Biochemist: Which surface of the target, a bacterial GIY-YIG domain-containing protein, does this minibinder cover?

Target: MGYVYILSNEYRNVLYIGVTNNLQRRYQEHLSGAVDGFTKKYHVHCLLYYEQYNHIEEAIEREKQLKRWSRSKKEWLIKQINPEMVDLAEEWK

Starting binder: MTEEEKRKIKDAIAYMQLQQIDYLALARDQAQINPNDPKAKRIIAEYSGKYQELQTKIEALQKILKENQ

Predicted starting complex, target first:
Amino acid sequence: MGYVYILSNEYRNVLYIGVTNNLQRRYQEHLSGAVDGFTKKYHVHCLLYYEQYNHIEEAIEREKQLKRWSRSKKEWLIKQINPEMVDLAEEWK
Amino acid sequence: MTEEEKRKIKDAIAYMQLQQIDYLALARDQAQINPNDPKAKRIIAEYSGKYQELQTKIEALQKILKENQ
Repeated sequence: MGYVYILSNEYRNVLYIGVTNNLQRRYQEHLSGAVDGFTKKYHVHCLLYYEQYNHIEEAIEREKQLKRWSRSKKEWLIKQINPEMVDLAEEWK
Repeated sequence: MTEEEKRKIKDAIAYMQLQQIDYLALARDQAQINPNDPKAKRIIAEYSGKYQELQTKIEALQKILKENQ
């Protein structure tokens, strides 16, 4: 099982793309805070988008594709399923 | 160097450190789930390399901040 996901901060000016075998665990690790003061201060924890694949390799290939996209194309993708750009993992907190 | 330029460098470092944490977690998961799978070994090697590339960039940017207080 593999996931590609997009996190953002409060202001939505950061779009962070990641890959994991376990989305909920990885989200909790992001939520628990960072090693330094920048990550604590900016709280890049809002889950805006994710995709699930049967194999981690598929998620890795998708992540590489998304990283090549412009910010506006990534925002377009997010808005197809999350037009208000709300934290999809709010219930996991 | 302006305060805005320093802030952008600090933001870039933090973003790369976040990537490093993810790369390390992904590599460790492959080692635990599929230690003998050739695909898992390739992923571990690839992401260990990505981690080191980021470390080099982070160190270069940290040096710039130190030298331009």

Structural biologist: Its first helix runs from the target's aromatic F38 and Y16 to a polar patch around N21, R25 and R26. Its second lies against target E57 and I60. All structures and binding changes here are computed predictions, not laboratory measurements.

Biochemist: Each variant is compared with the reference, the best binder so far. What does D to W at position 29 do?

Structural biologist: It is predicted to weaken binding. On the first helix, D29 forms a salt bridge with target R25. Tryptophan keeps touching target N21 and reaches I56, but that apparently cannot replace the charge pairing.

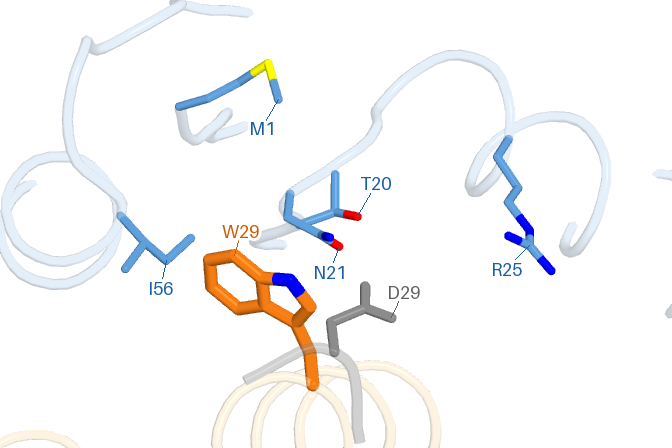
D to W at position 29, with the old side chain gray, the new orange, and target M1, T20, N21, R25 and I56 blue. Only one of the repeated predictions is pictured each time, with dashes for its possible hydrogen bonds; the text follows the consensus of the predictions, so the two can differ.

Biochemist: And Q to E at position 32?

Structural biologist: That is expected to enhance affinity, and it becomes the reference. The glutamine has no stable partner, whereas glutamate pairs with target R25. Binder D29 gives up that arginine and hydrogen-bonds to target T20 and the N21 backbone, so this patch seems to accommodate both acids.

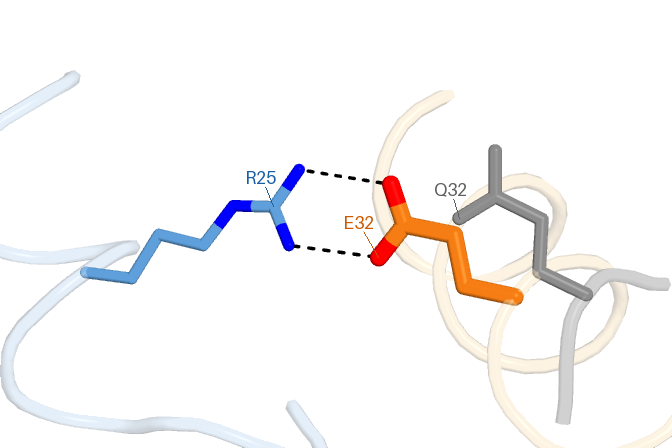
Q to E at position 32, with target R25.

Biochemist: What about I to T at position 43, on the second helix?

Structural biologist: Binding is predicted to weaken greatly. I43 rests against target I60, and with the smaller, more polar threonine the binder has no reliable placement. Lost hydrophobic support may be responsible.

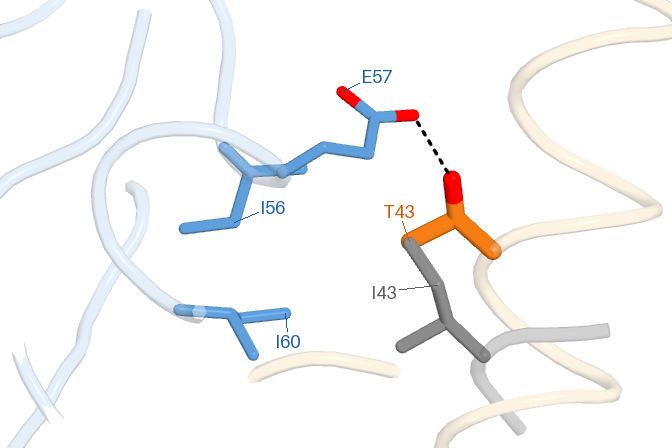
I to T at position 43, with target I56, E57 and I60.

Biochemist: Back on the first helix, D to V at position 22?

Structural biologist: It is expected to reduce affinity sharply. D22 hydrogen-bonds to target Y16 and H30 and pairs with R26. Valine's side chain can do neither, which probably explains why no convincing complex emerges.

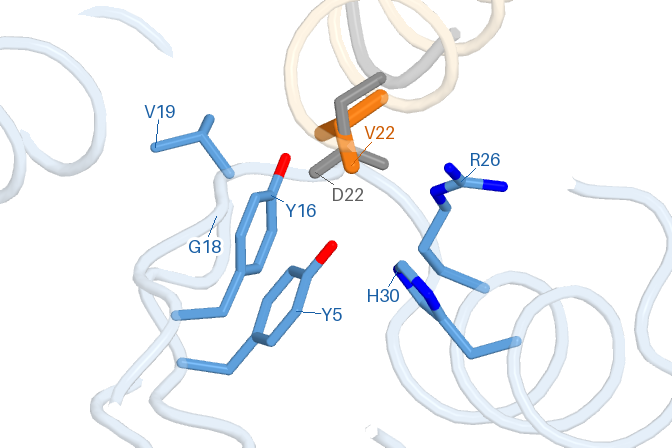
D to V at position 22, overlaid on the reference pose, with target Y5, Y16, G18, V19, R26 and H30.

Biochemist: How does L to E at position 26 fare?

Structural biologist: This substitution is predicted to weaken binding substantially. Leucine nestles against target V19, I56 and I60, while glutamate only grazes V19 and R26, and the binder shifts. A charge likely suits that hydrophobic patch poorly.

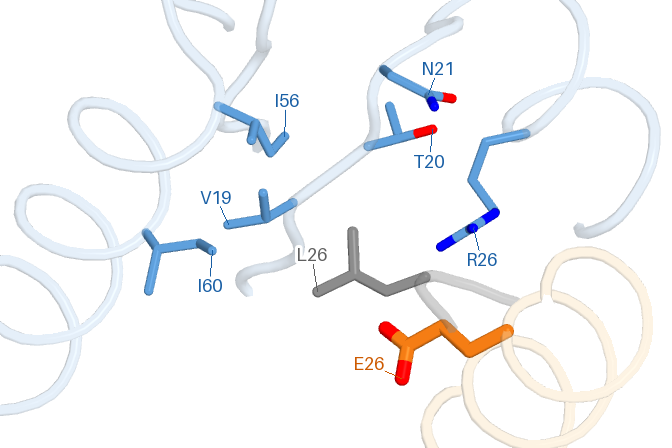
L to E at position 26, with target V19, T20, N21, R26, I56 and I60.

Biochemist: And Y to L at position 47?

Structural biologist: Reduced affinity is expected. Either side chain merely brushes target I60 from the second helix, so local contacts explain little. Elsewhere, binder Y23 gains hydrogen bonds to the target, but D22 loses its bond to target H30.

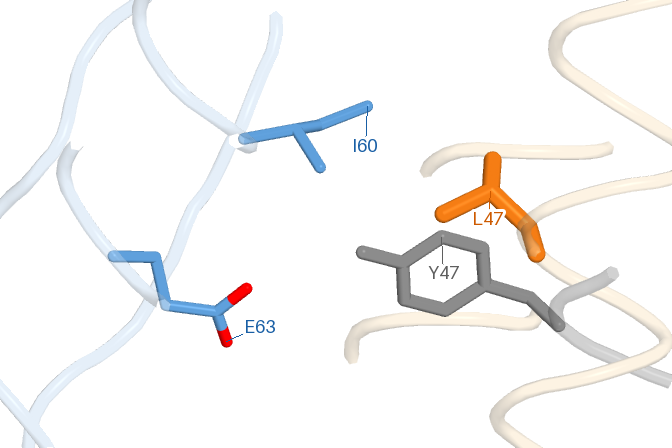
Y to L at position 47, with target I60 and E63.

Biochemist: What happens with D to L at position 22?

Structural biologist: It is predicted to weaken binding severely, leaving the binder's placement uncertain. Leucine is roughly aspartate's shape, which suggests that the missing polar bonds to target Y16, R26 and H30 are the trouble.

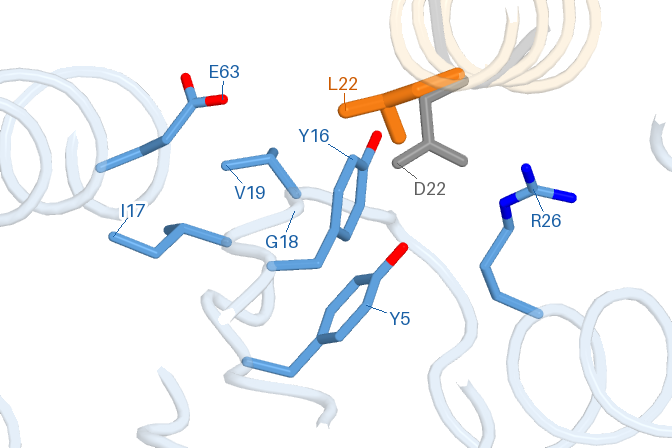
D to L at position 22, overlaid on the reference pose, with target Y5, Y16, I17, G18, V19, R26 and E63.

Biochemist: A to G at position 25?

Structural biologist: Binding is predicted to strengthen, so glycine joins E32 in the reference. Alanine's packing against target R26 gives way to a backbone hydrogen bond with it, and binder Q17, L18 and I21 gain contacts. Glycine usually destabilizes helices, but removing the methyl may permit a closer fit.

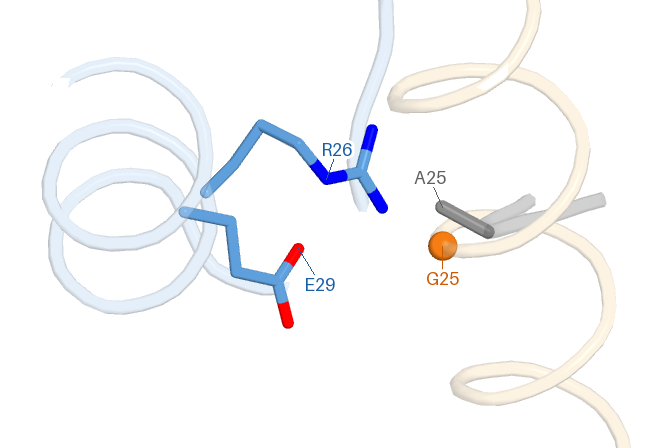
A to G at position 25, with target R26 and E29.

Biochemist: What of Q to E at position 17?

Structural biologist: Predicted binding is essentially unchanged, and the reference stays. Glutamate loses the glutamine's contact with target F38, suggesting that contact contributes little.

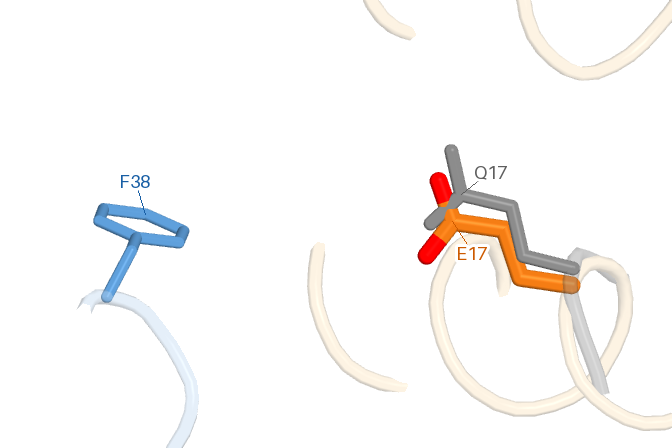
Q to E at position 17, with target F38.

Biochemist: And D to F at position 29?

Structural biologist: It is expected to reduce affinity greatly. D29 now pairs with target R25 and R26 and hydrogen-bonds to T20 and the N21 backbone. A phenyl ring cannot reproduce that network, presumably why no dependable binding arrangement appears.

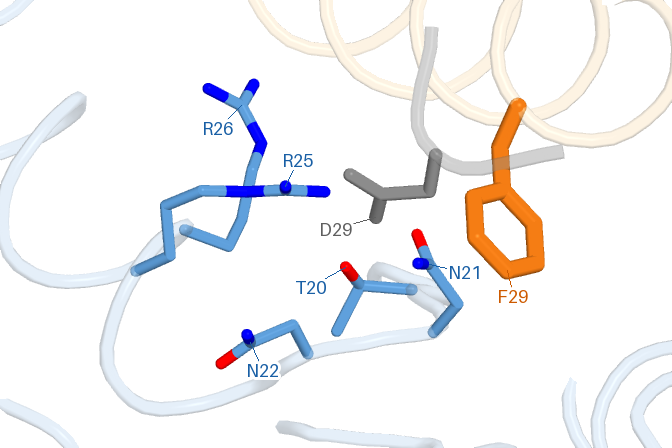
D to F at position 29, with target T20, N21, N22, R25 and R26.

Biochemist: How about D to E at position 22?

Structural biologist: This is predicted to strengthen binding and is carried forward. Glutamate keeps the hydrogen bonds to target Y16 and the V19 backbone and adds packing against G18 and V19. It gives up bonds to target Y5, R26 and H30, so its longer reach toward the strand seems to outweigh them.

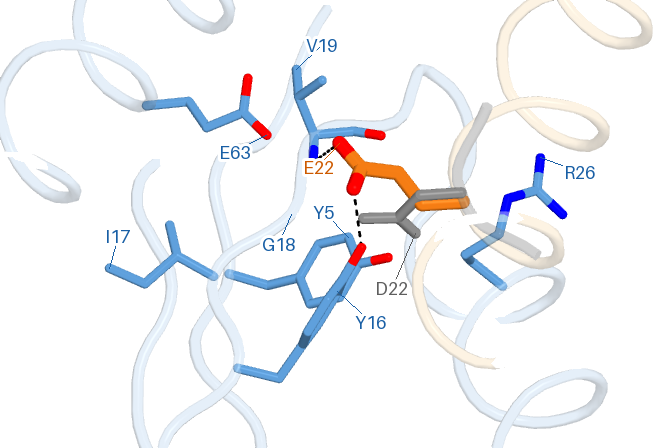
D to E at position 22, with target Y5, Y16, I17, G18, V19, R26 and E63.

Biochemist: And D to E at position 29?

Structural biologist: Expected affinity stays about level, so the reference keeps aspartate. Glutamate preserves the bonds to target T20, N21 and R26, which may suffice, although it loses R25 and approaches the target's own negatively charged E29.

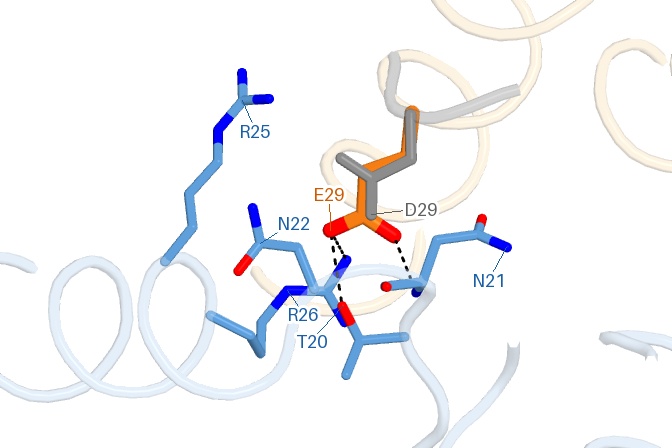
D to E at position 29, with target T20, N21, N22, R25 and R26.

Biochemist: What does L to A at position 18 do?

Structural biologist: It is predicted to weaken binding. Both side chains touch target Y16 and V44, but alanine probably fills that hydrophobic space less completely.

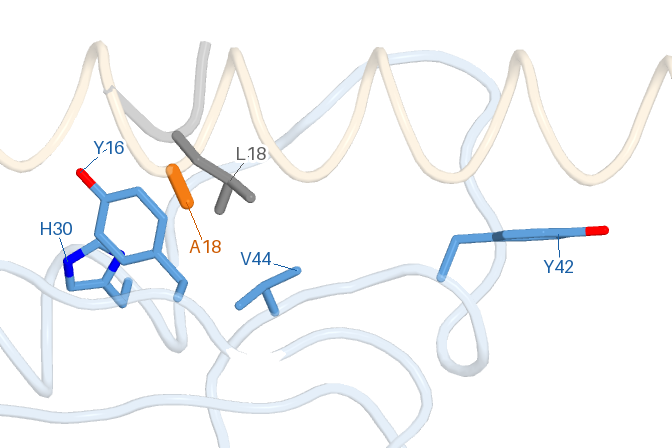
L to A at position 18, with target Y16, H30, Y42 and V44.

Biochemist: D to P at position 29?

Structural biologist: A large reduction in affinity is expected, with no trustworthy placement of the binder. Proline removes the carboxylate that engages target T20, N21, R25 and R26, and it may also distort the helix.

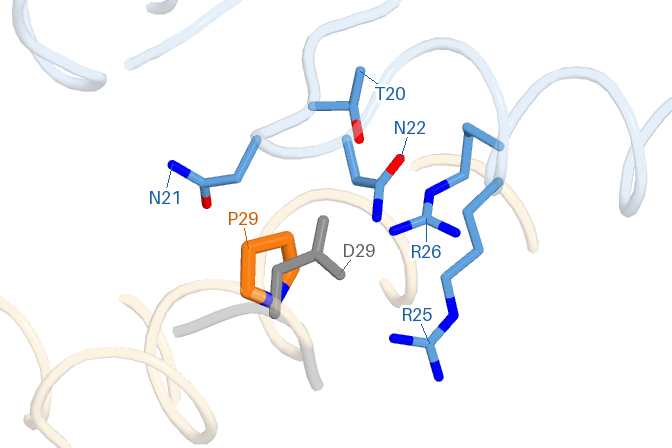
D to P at position 29, overlaid on the reference pose, with target T20, N21, N22, R25 and R26.

Biochemist: Next door, Q to Y at position 30?

Structural biologist: Binding is predicted to weaken markedly. Glutamine hydrogen-bonds to target N21, whereas tyrosine only skims N21 and I56. Binder E22 also loses packing against target Y16 and V19, so the ring may unsettle the helix's seating.

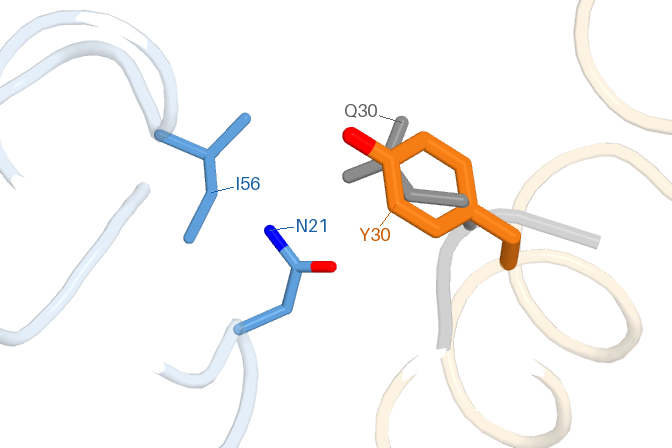
Q to Y at position 30, with target N21 and I56.

Biochemist: And I to S at position 33?

Structural biologist: No real change in binding is predicted, and the reference stands. Serine drops the isoleucine's contact with target N21, which appears dispensable.

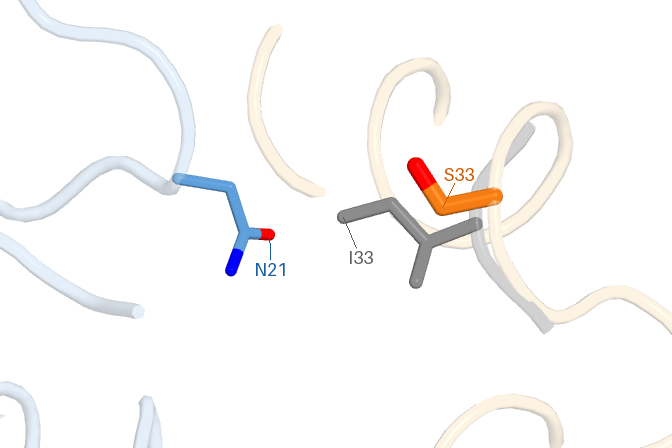
I to S at position 33, with target N21.

Biochemist: How does L to Y at position 18 fare?

Structural biologist: It is expected to reduce affinity steeply. Leucine sits against target Y16 and V44; tyrosine leaves Y16, reaches A34 and bonds to the Y42 and V44 backbones. Meanwhile, binder D29 loses its hydrogen bonds to target T20 and N21. Accommodating the larger ring may cost contacts farther along the helix.

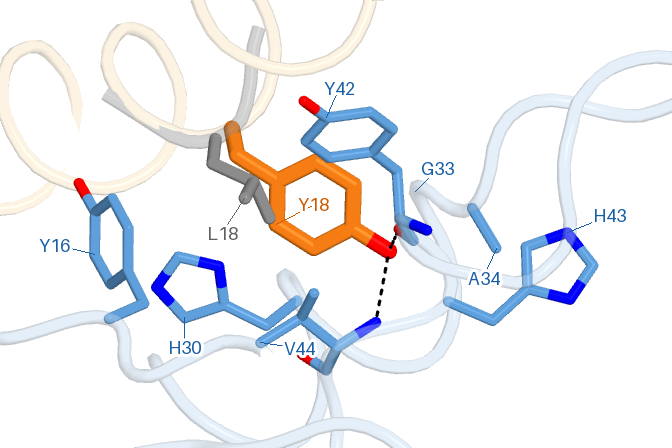
L to Y at position 18, with target Y16, H30, G33, A34, Y42, H43 and V44.

Biochemist: What about Q to E at position 19?

Structural biologist: Predicted affinity is about the same, so the substitution is not kept. Both residues lean on target Y16, a contact seemingly indifferent to charge.

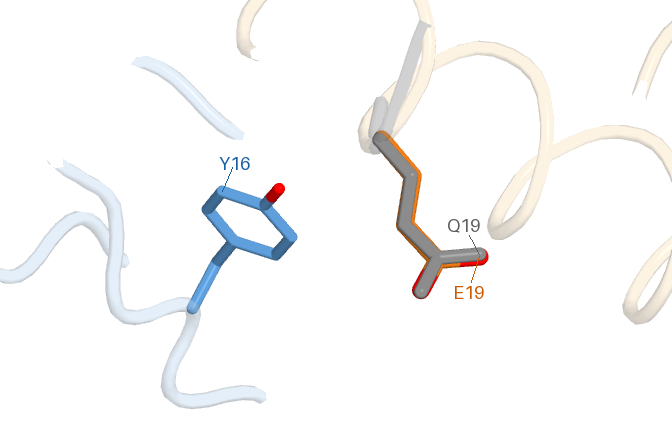
Q to E at position 19, with target Y16.

Biochemist: Which design is best overall?

Structural biologist: The one combining Q to E at position 32, A to G at position 25 and D to E at position 22. It is predicted to bind far more strongly than the start, with a confidently modelled interface.

Final binder: MTEEEKRKIKDAIAYMQLQQIEYLGLARDQAEINPNDPKAKRIIAEYSGKYQELQTKIEALQKILKENQ

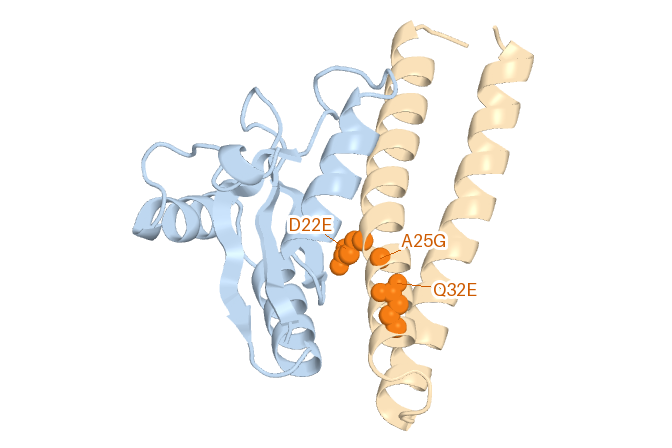
The final complex, with the target pale blue, the binder pale orange and side chains that differ from the start as orange spheres.

Biochemist: So what does this target want from a binder?

Structural biologist: The predictions favor a helix that interleaves acids with aliphatic residues. Binder position 22 prefers glutamate, reaching target Y16 and the V19 backbone. Either acid at 29 and glutamate at 32 complement the target's T20, N21, R25 and R26 patch. Binder glycine 25 fits beside target R26, and glutamine 30 bonds to target N21. Leucines at binder positions 18 and 26 cover hydrophobic patches, while the second helix does better keeping I43 and Y47. Positions 17, 19 and 33 tolerate the substitutions tried.

The predictions disfavor hydrophobic residues at binder position 22, aromatics or proline at 29, an acid at 26, tyrosine at 30, and either shrinking leucine 18 to alanine or enlarging it to tyrosine.